# Side-chain swaps in a nanobody against YabP

The starting design was a nanobody modelled with its three binding loops laid across the strands of YabP, a sporulation protein from Bacillota. The structures here were predicted, and every statement about binding rests on a computed assessment of them, with nothing measured.

Target sequence: MQEILHSLTIEQQKSITVTGIESVASFSESQIALSLAGSNVKLYVTGSGLKITGFSKTSGTFTATGSVSGVRYGGKSLKAKLFK

Starting nanobody: QVQLVESGGGVVQPGRSLRLSCAASGSTSRIVLMGWYRQAPGKQRELVASILIAADLINYADSVKGRFTISRDNSKNTMYLQMNSLKPEDTAVYYCYARVPESDNPLRPGAIDYWGQGTQVTVSS

Predicted starting complex, target first:
């Protein structure tokens, strides 16, 4: 079994680069949700004027620019409820 | 280098439909996003709809949801905007756009937007 690592880099609160993603789950100028590879966890990027500038499903890489105000991990609680 | 040519605009009565086309040429394999913006006289250019290509994920402006549908040809070189139930407030120049990363390095966040010259849509009674 291969461990799938992800990484996140935010530069100057103006850009974000994420590796180890499976896909983009949703996007808008205020929030982008990323599905992490090998996980049910989503990474949420919040901000304003968010502009996706790159996404590769093959390499699992994502980039965006804009005013980045926060990031959080989420999504696990819904899956836990469904498996009770 | 990407070139975009819009077509399909025109003058129609309220409640009717139009279908816009955007033909892309040049270095199209690296396009990350395609979509439509519109600009009415005296107003700022606003997003209408966009497709994140590799995810097949679509985003619509609230003002057009349920009336407009964005799609692409299987060839990946032509994008469409089906505009149903047109209203006078949809009157604008419609621009297609394509976004391409500035660098082959997937970790660099820079991108360039390419724009068509626009096609006029006029909805009047």
């Amino acid at each position: 079994m291969q461990e799938i690592l992800h990484s996140l880099t935010i530069e100057q609160q103006k850009s974000i680069t994420v590796t180890g993603i499976e896909s983009v789950a949703s996007f808008s100028e205020s929030q982008i949700a990323l599905s992490l590879a090998g996980s049910n966890v989503k990474l949420y990027v919040t901000g304003s004027g968010l502009k996706i500038t790159g996404f590769s499903k093959t390499s699992g890489t994502f980039t965006a620019t804009g005013s980045v105000s926060g990031v959080r991990y989420g999504g696990k609680s819904l899956k836990a409820k469904l498996f009770k | 280098q990407v070139q975009l040519v819009e077509s399909g605009g025109g003058v129609v009565q309220p409640g009717r439909s139009l279908r816009l086309s955007c033909a892309a040429s040049g270095s199209t394999s690296r396009i990350v996003l395609m979509g439509w913006y519109r600009q009415a006289p005296g107003k700022q250019r606003e997003l209408v709809a966009s497709i994140l290509i590799a995810a097949d994920l679509i985003n619509y402006a609230d003002s057009v949801k349920g009336r407009f549908t964005i799609s692409r040809d299987n060839s990946k070189n032509t994008m469409y905007l089906q505009m149903n139930s047109l209203k006078p407030e949809d009157t604008a120049v419609y621009y297609c756009y394509a976004r391409v990363p500035e660098s082959d390095n997937p970790l660099r966040p820079g991108a360039i937007d390419y724009w068509g010259q626009g096609t006029q849509v006029t909805v009047s009674s």

Residues are numbered sequentially along each chain, without an antibody numbering scheme. In the nanobody's CDR1, Val32 rested on the target's Thr53 and Gly54, and Leu33 on Phe27 and Ile52. CDR2 covered a hydrophobic patch formed by the target's Val24, Phe27, Ile52 and Phe55. CDR3 met a more polar surface, hydrogen bonding to the target's Thr17, Ile52 and Thr53 and forming a salt bridge with Lys51.

Each variant was built on, and compared with, the best design so far, called the template.

## Arginine 99 to histidine

Swapping arginine 99 to histidine in CDR3 gave a variant predicted to bind worse. Arginine had hydrogen bonded to the backbone of the target's Ile52, despite lying near the similarly charged Lys51. The shorter histidine still touched Lys51 but lost that bond, and the binder's Leu33 also left Ile52. These losses seemed to outweigh the relief from repulsion and some new contacts along the target's Phe27 to Glu29.

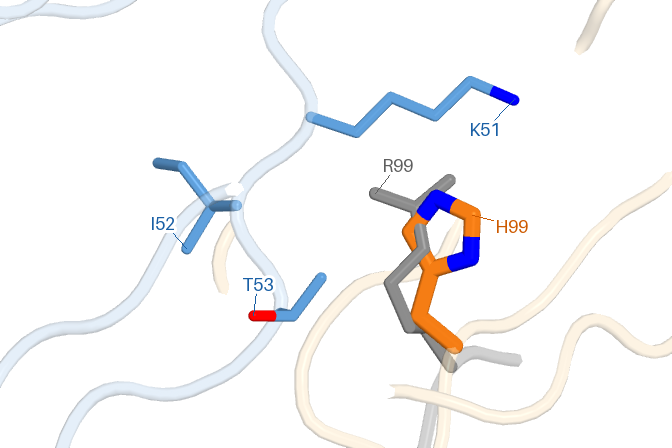
Arginine 99 to histidine, with the old side chain in gray, the new in orange, and the target's Lys51, Ile52 and Thr53 in blue. In every panel, a dashed line is a polar contact in that particular model; the description keeps to bonds found in a majority of the models.

## Leucine 52 to serine, proline 101 to asparagine

With leucine 52 to serine in CDR2 and proline 101 to asparagine in CDR3, the nanobody was predicted to bind far worse, and no reliable pose emerged. Leucine had nestled among the target's Val24, Phe27, Ile52 and Phe55, whereas proline only grazed Thr53. A small, polar serine would leave that patch poorly covered, although the paired swaps could not be separated.

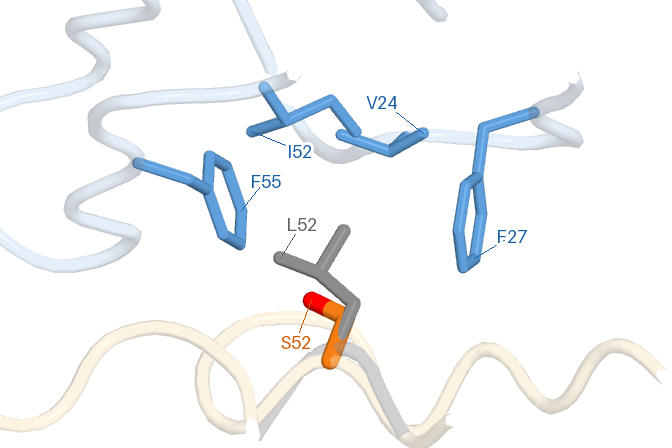
Leucine 52 to serine, overlaid on the template's pose beside the target's Val24, Phe27, Ile52 and Phe55.

## Leucine 52 to tyrosine, leucine 57 to isoleucine

Two CDR2 swaps, leucine 52 to tyrosine and leucine 57 to isoleucine, left the variant predicted to bind much worse, with its placement uncertain. Leu57 had lain along the target's strand from Val24 to Phe27, sharing the hydrophobic patch with Leu52. Tyrosine may have been too bulky, or isoleucine may have branched too near the backbone.

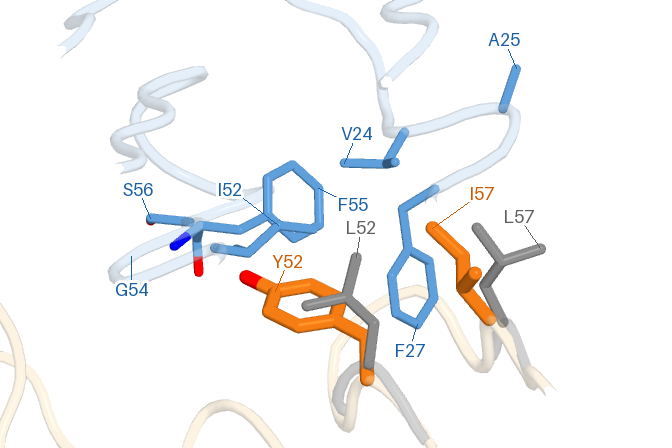
Leucine 52 to tyrosine and leucine 57 to isoleucine, overlaid on the template's pose near the target's Val24, Phe27, Ile52 and Phe55.

## Leucine 52 to alanine, leucine 57 to tyrosine

Combining leucine 52 to alanine with leucine 57 to tyrosine was predicted to make binding far worse. No dependable pose replaced the leucines' contacts with the target's Val24 and Phe27. Shrinking one side chain while enlarging its neighbour apparently did not recreate their fit.

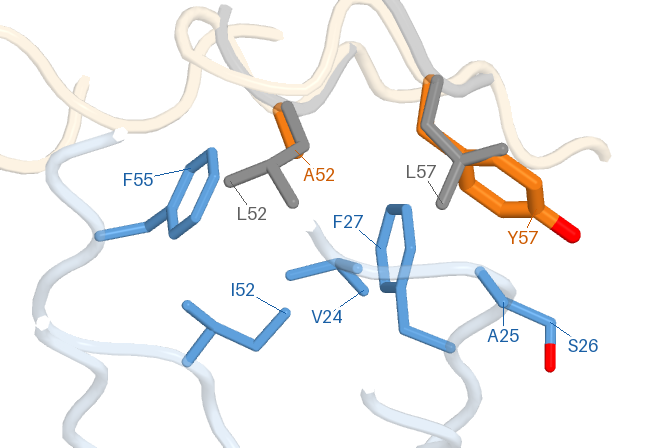
Leucine 52 to alanine and leucine 57 to tyrosine, overlaid on the template's pose by the target's Val24 to Phe27, Ile52 and Phe55.

## Proline 106 to alanine

Proline 106 to alanine, in CDR3, left predicted binding about the same. Both residues merely brushed the target's Thr61 and Thr63, suggesting that the proline ring contributed little. The template kept its proline.

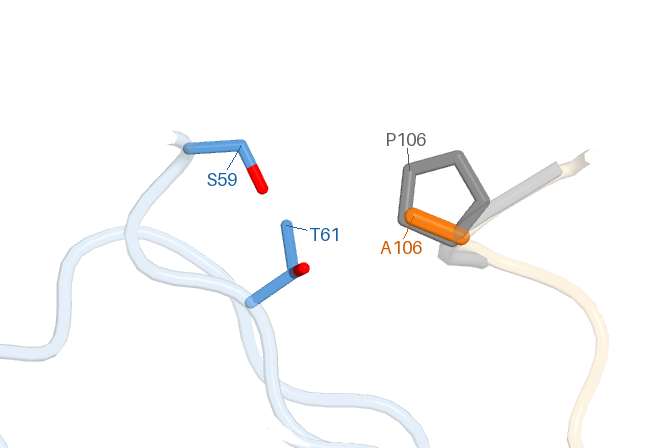
Proline 106 to alanine, near the target's Ser59 and Thr61.

## Alanine 54 to aspartate

The CDR2 swap of alanine 54 to aspartate was predicted to bind much like the template and was not kept. Aspartate preserved alanine's contact with the target's Phe55, reached Lys57 and hydrogen bonded to its backbone. However, the binder's Val32 lost Thr53 and its Leu33 lost Ile52, perhaps cancelling the gain.

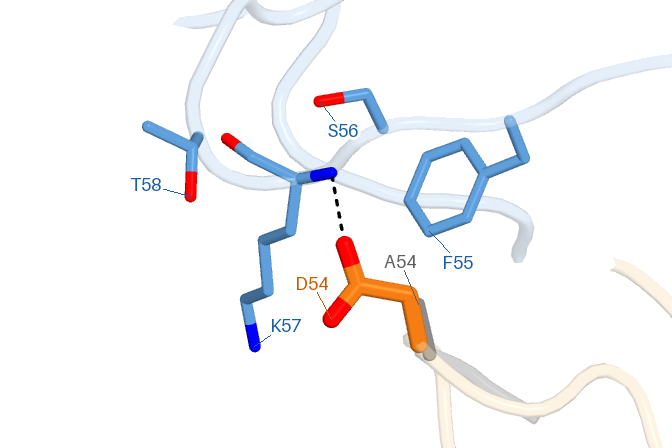
Alanine 54 to aspartate, beside the target's Phe55, Ser56, Lys57 and Thr58.

## Alanine 54 to glycine

Changing alanine 54 to glycine made no real difference to predicted binding, so alanine stayed. Without the methyl group, this position only skimmed the target's Phe55 and Lys57. The binder's Val32 traded its contact with Thr53 for one with Phe55, which may have compensated.

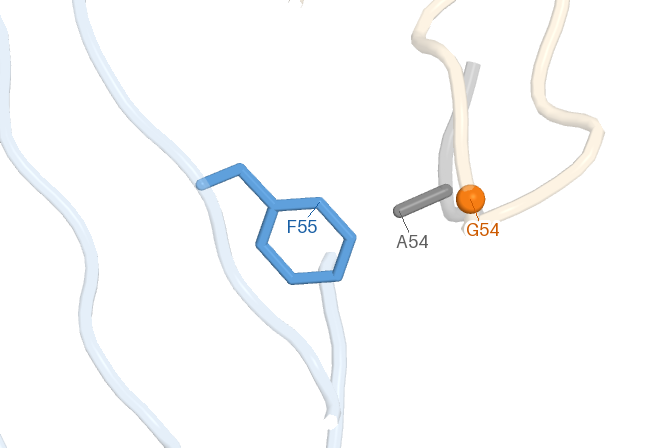
Alanine 54 to glycine, next to the target's Phe55.

## Alanine 54 to methionine, proline 106 to arginine

A variant carrying alanine 54 to methionine and proline 106 to arginine was predicted to bind worse. Methionine kept the target's Phe55 and added Ser56, while arginine settled against Ser59. In CDR1, Val32 and Leu33 lost the target's Thr53 and Ile52, but that also happened with aspartate 54 at no overall cost. The contacts left both the cause and the responsible swap unclear.

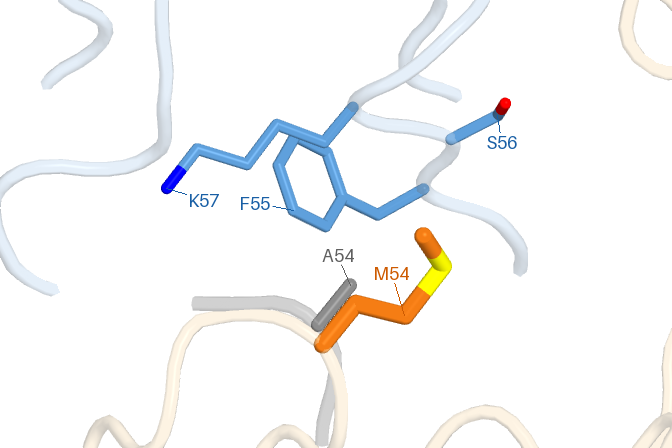
Alanine 54 to methionine, alongside the target's Phe55, Ser56 and Lys57.

## Arginine 108 to lysine

After swapping arginine 108 to lysine in CDR3, the nanobody was predicted to bind better, and it became the template. Both side chains are positively charged, and each made only glancing contact with the target's Thr63. The contacts did not explain the improvement.

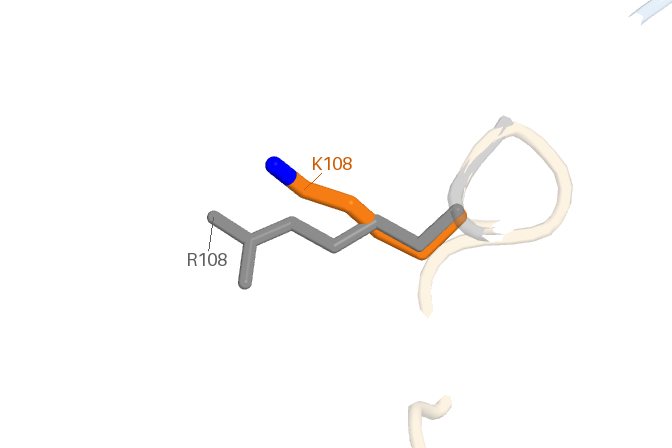
Arginine 108 to lysine, with no target residue near enough to be drawn.

## Leucine 33 to valine, leucine 107 to threonine

Leucine 33 to valine in CDR1, together with leucine 107 to threonine in CDR3, was predicted to bind better, and both swaps entered the template. Valine kept the target's Ile52 but gave up Phe27. Threonine retained the packing and backbone hydrogen bond with Thr17 but gave up Thr61, and the binder's Leu57 lost Ala25.

A smaller, more polar residue may suit the threonine-rich surface facing position 107. Still, lost contacts did not account for the gain, and neither swap could be credited alone.

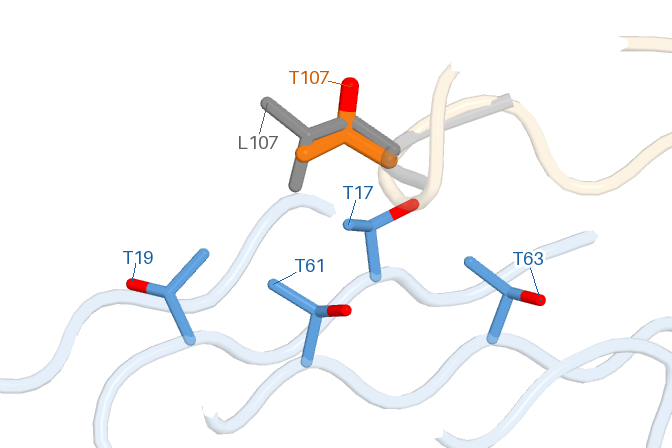
Leucine 107 to threonine, facing the target's Thr17, Thr19, Thr61 and Thr63.

## Asparagine 59 to proline

Predicted binding became far worse with asparagine 59 to proline in CDR2. In the current template, asparagine touched the target's Phe27 and Ser28, while proline reached only Phe27. Proline also lacks a backbone amide hydrogen and restricts the chain, so it may have strained the segment supporting the binder's Leu57.

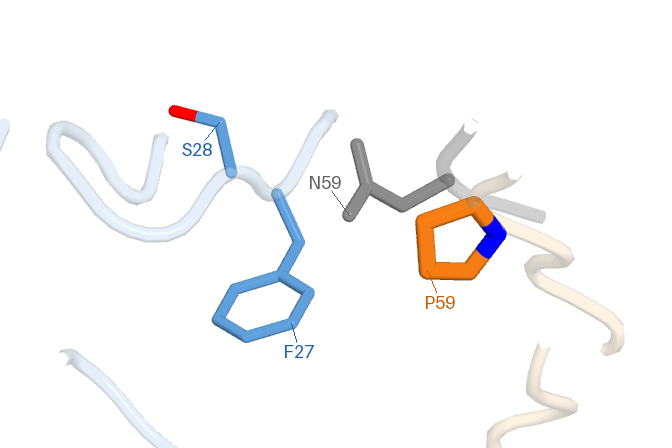
Asparagine 59 to proline, beside the target's Phe27 and Ser28.

## Serine 50 to threonine, threonine 107 to alanine

Pairing serine 50 to threonine in CDR2 with threonine 107 to alanine in CDR3 produced a variant predicted to bind much worse. Threonine 50 pressed against the target's Phe27, which serine had only brushed. Alanine 107 kept the backbone hydrogen bond to Thr17 but lost the packing that both leucine and threonine had supplied. Crowding at Phe27, a gap at Thr17, or both could have been responsible.

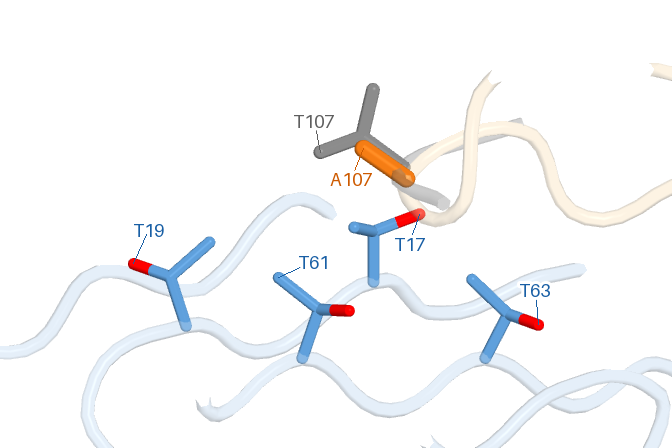
Threonine 107 to alanine, opposite the target's Thr17, Thr19, Thr61 and Thr63.

## Aspartate 113 to serine

Aspartate 113 to serine, in CDR3, left predicted binding essentially unchanged and was not carried forward. The starting salt bridge to the target's Lys51 had already faded to a marginal contact in this template, so there was probably little to lose. Serine made no lasting contact, and the binder's Arg99 no longer held its charge close to Lys51.

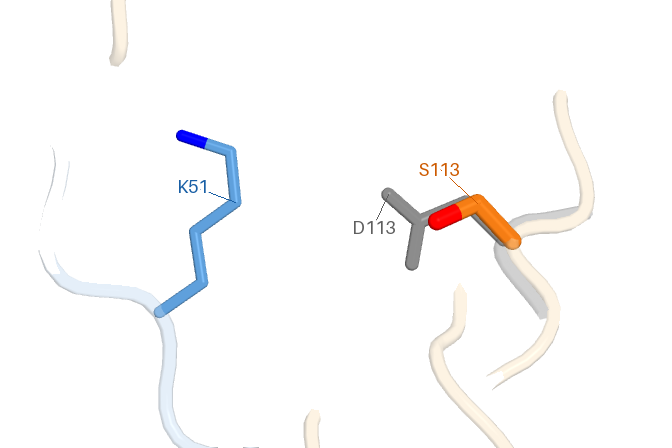
Aspartate 113 to serine, near the target's Lys51.

## Leucine 57 to phenylalanine

On its own, leucine 57 to phenylalanine was predicted to bind far worse. The ring kept the target's Ser26 and Phe27 but lost Val24. Elsewhere, the binder's Val32, Val33 and framework Leu47 lost Thr53, Ile52 and Glu29, respectively. The larger, flat side chain seemed to unsettle the wider interface, suggesting that shape mattered here as well as hydrophobicity.

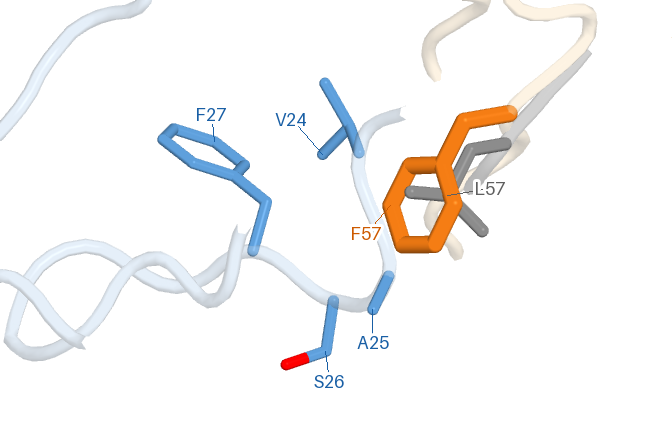
Leucine 57 to phenylalanine, along the target's Val24, Ala25, Ser26 and Phe27.

## Leucine 52 to glycine

The lone swap of leucine 52 to glycine was predicted to bind far worse, and the complex could not be modelled with confidence. It removed the side chain that had joined the target's Val24 and Phe27 to Ile52 and Phe55, and may also have loosened CDR2. With no accompanying swap, this was the clearest evidence for Leu52 as an anchor.

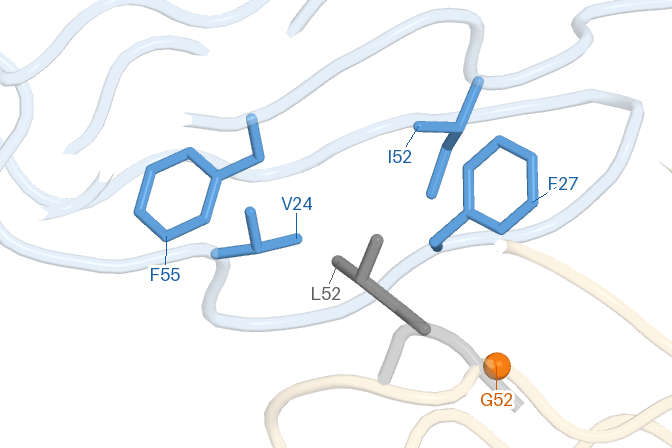
Leucine 52 to glycine, among the target's Val24, Phe27, Ile52 and Phe55.

## Leucine 52 to glutamate, alanine 54 to valine

Leucine 52 to glutamate with alanine 54 to valine was predicted to bind much worse, yielding no trustworthy pose. Alanine had touched the target's Phe55 and, in this template, made a backbone hydrogen bond to Lys57. Valine might have disturbed that, but the likelier problem was glutamate's charge on the hydrophobic patch that leucine had covered.

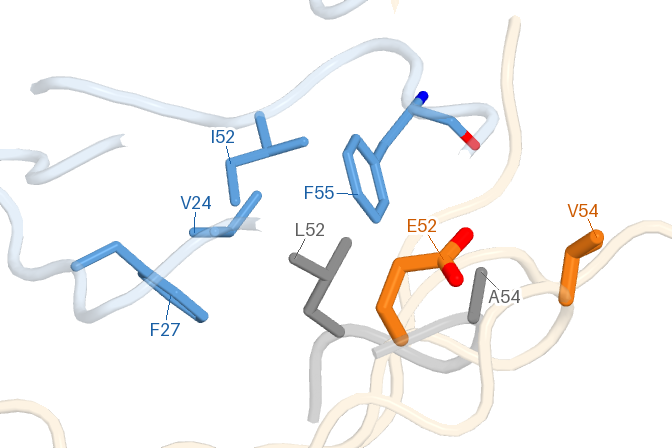
Leucine 52 to glutamate and alanine 54 to valine, near the target's Val24, Phe27, Ile52 and Phe55.

## Alanine 54 to leucine

Taking alanine 54 to leucine gave a design predicted to bind worse. Leucine preserved both the contact with the target's Phe55 and the backbone hydrogen bond to Lys57, and the binder's Leu57 even regained Ala25. The contacts offered no explanation, though the result fitted a position that tolerated glycine and aspartate but did not reward hydrophobic bulk.

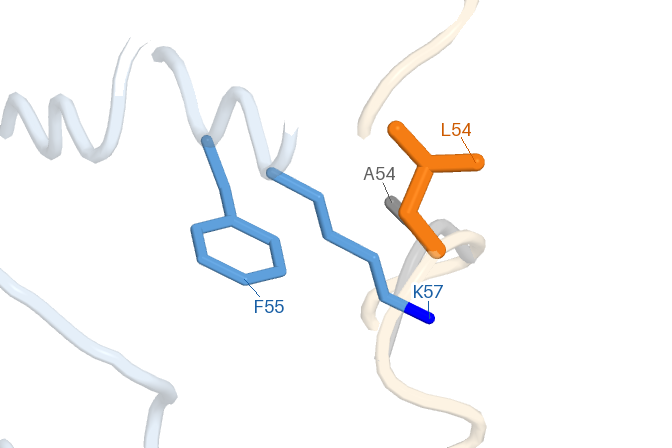
Alanine 54 to leucine, beside the target's Phe55 and Lys57.

## Alanine 55 to leucine

With alanine 55 to leucine in CDR2, the variant was predicted to bind better and became the template. Alanine had touched only the target's Phe55, whereas leucine also reached Val24. The binder's Leu57 regained Ala25, while its Val32 lost Thr53. The longer side chain probably helped by covering more of the hydrophobic patch.

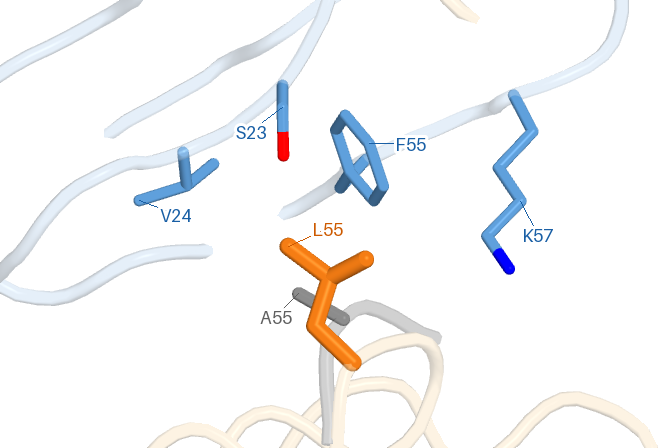
Alanine 55 to leucine, near the target's Ser23, Val24, Phe55 and Lys57.

## Leucine 57 to methionine, arginine 99 to tyrosine

Swapping leucine 57 to methionine and arginine 99 to tyrosine was predicted to make binding far worse, leaving the pose unresolved. Leucine had lined the target's Val24 to Phe27, while arginine had lain against Lys51 and Thr53 and hydrogen bonded to Ile52's backbone. Methionine is unbranched and more flexible, and tyrosine lacks arginine's hydrogen-bonding tip, so either could have contributed.

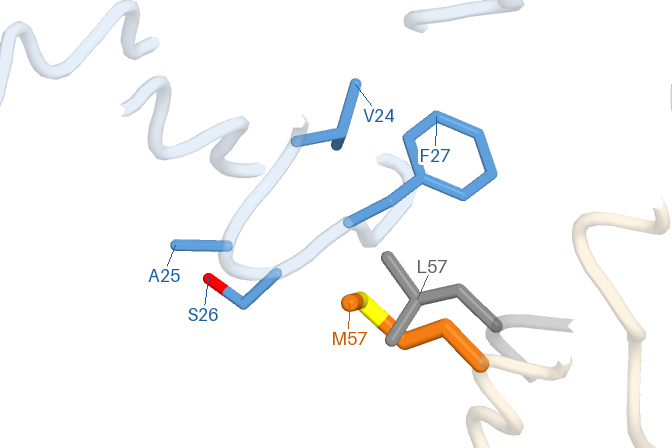
Leucine 57 to methionine, along the target's Val24, Ala25, Ser26 and Phe27.

## The resulting design

The best design carried leucine 33 to valine, alanine 55 to leucine, leucine 107 to threonine and arginine 108 to lysine. It was predicted to bind far better than the start, with a confidently modelled interface.

Final nanobody: QVQLVESGGGVVQPGRSLRLSCAASGSTSRIVVMGWYRQAPGKQRELVASILIALDLINYADSVKGRFTISRDNSKNTMYLQMNSLKPEDTAVYYCYARVPESDNPTKPGAIDYWGQGTQVTVSS

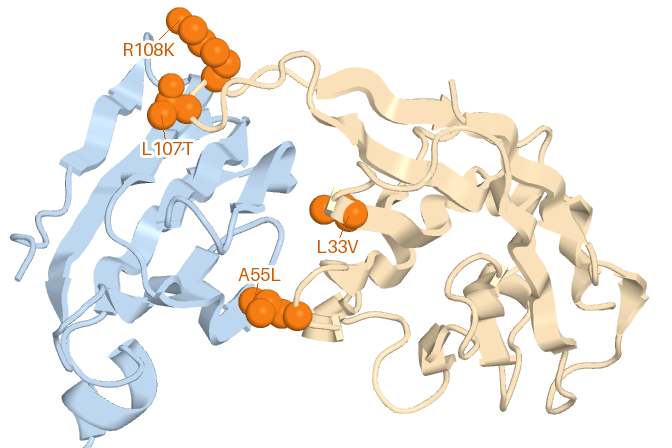
The whole final complex, with the target pale blue, the binder pale orange and the changed side chains as orange spheres.

## What YabP wants from a binder

Above all, the predictions favored well-fitted aliphatic side chains on the target's Val24, Phe27, Ile52 and Phe55. In the binder, that meant Leu52 as the anchor, Leu57 along the neighbouring strand and Leu55 extending the coverage, with Val33 also reaching the target's Ile52. Every variant that replaced Leu52 or Leu57 was predicted to bind far worse, though most carried a second swap.

On the polar side, the predictions favored the binder's Arg99 for its hydrogen bond to the target's Ile52 backbone, and a residue at 107, such as threonine, that both packed against Thr17 and bonded to it through the backbone. The binder's Pro109 and Ala111 stayed against the target's Thr53 but were never varied. Lysine was preferred at 108 for unclear reasons, while Pro106 and Asp113 appeared dispensable.

The predictions argued against removing the side chain at the binder's position 52, or placing an aromatic ring at 57, proline at 59 or hydrophobic bulk at 54. Added bulk was favored at 55, where it reached more of the target's hydrophobic surface.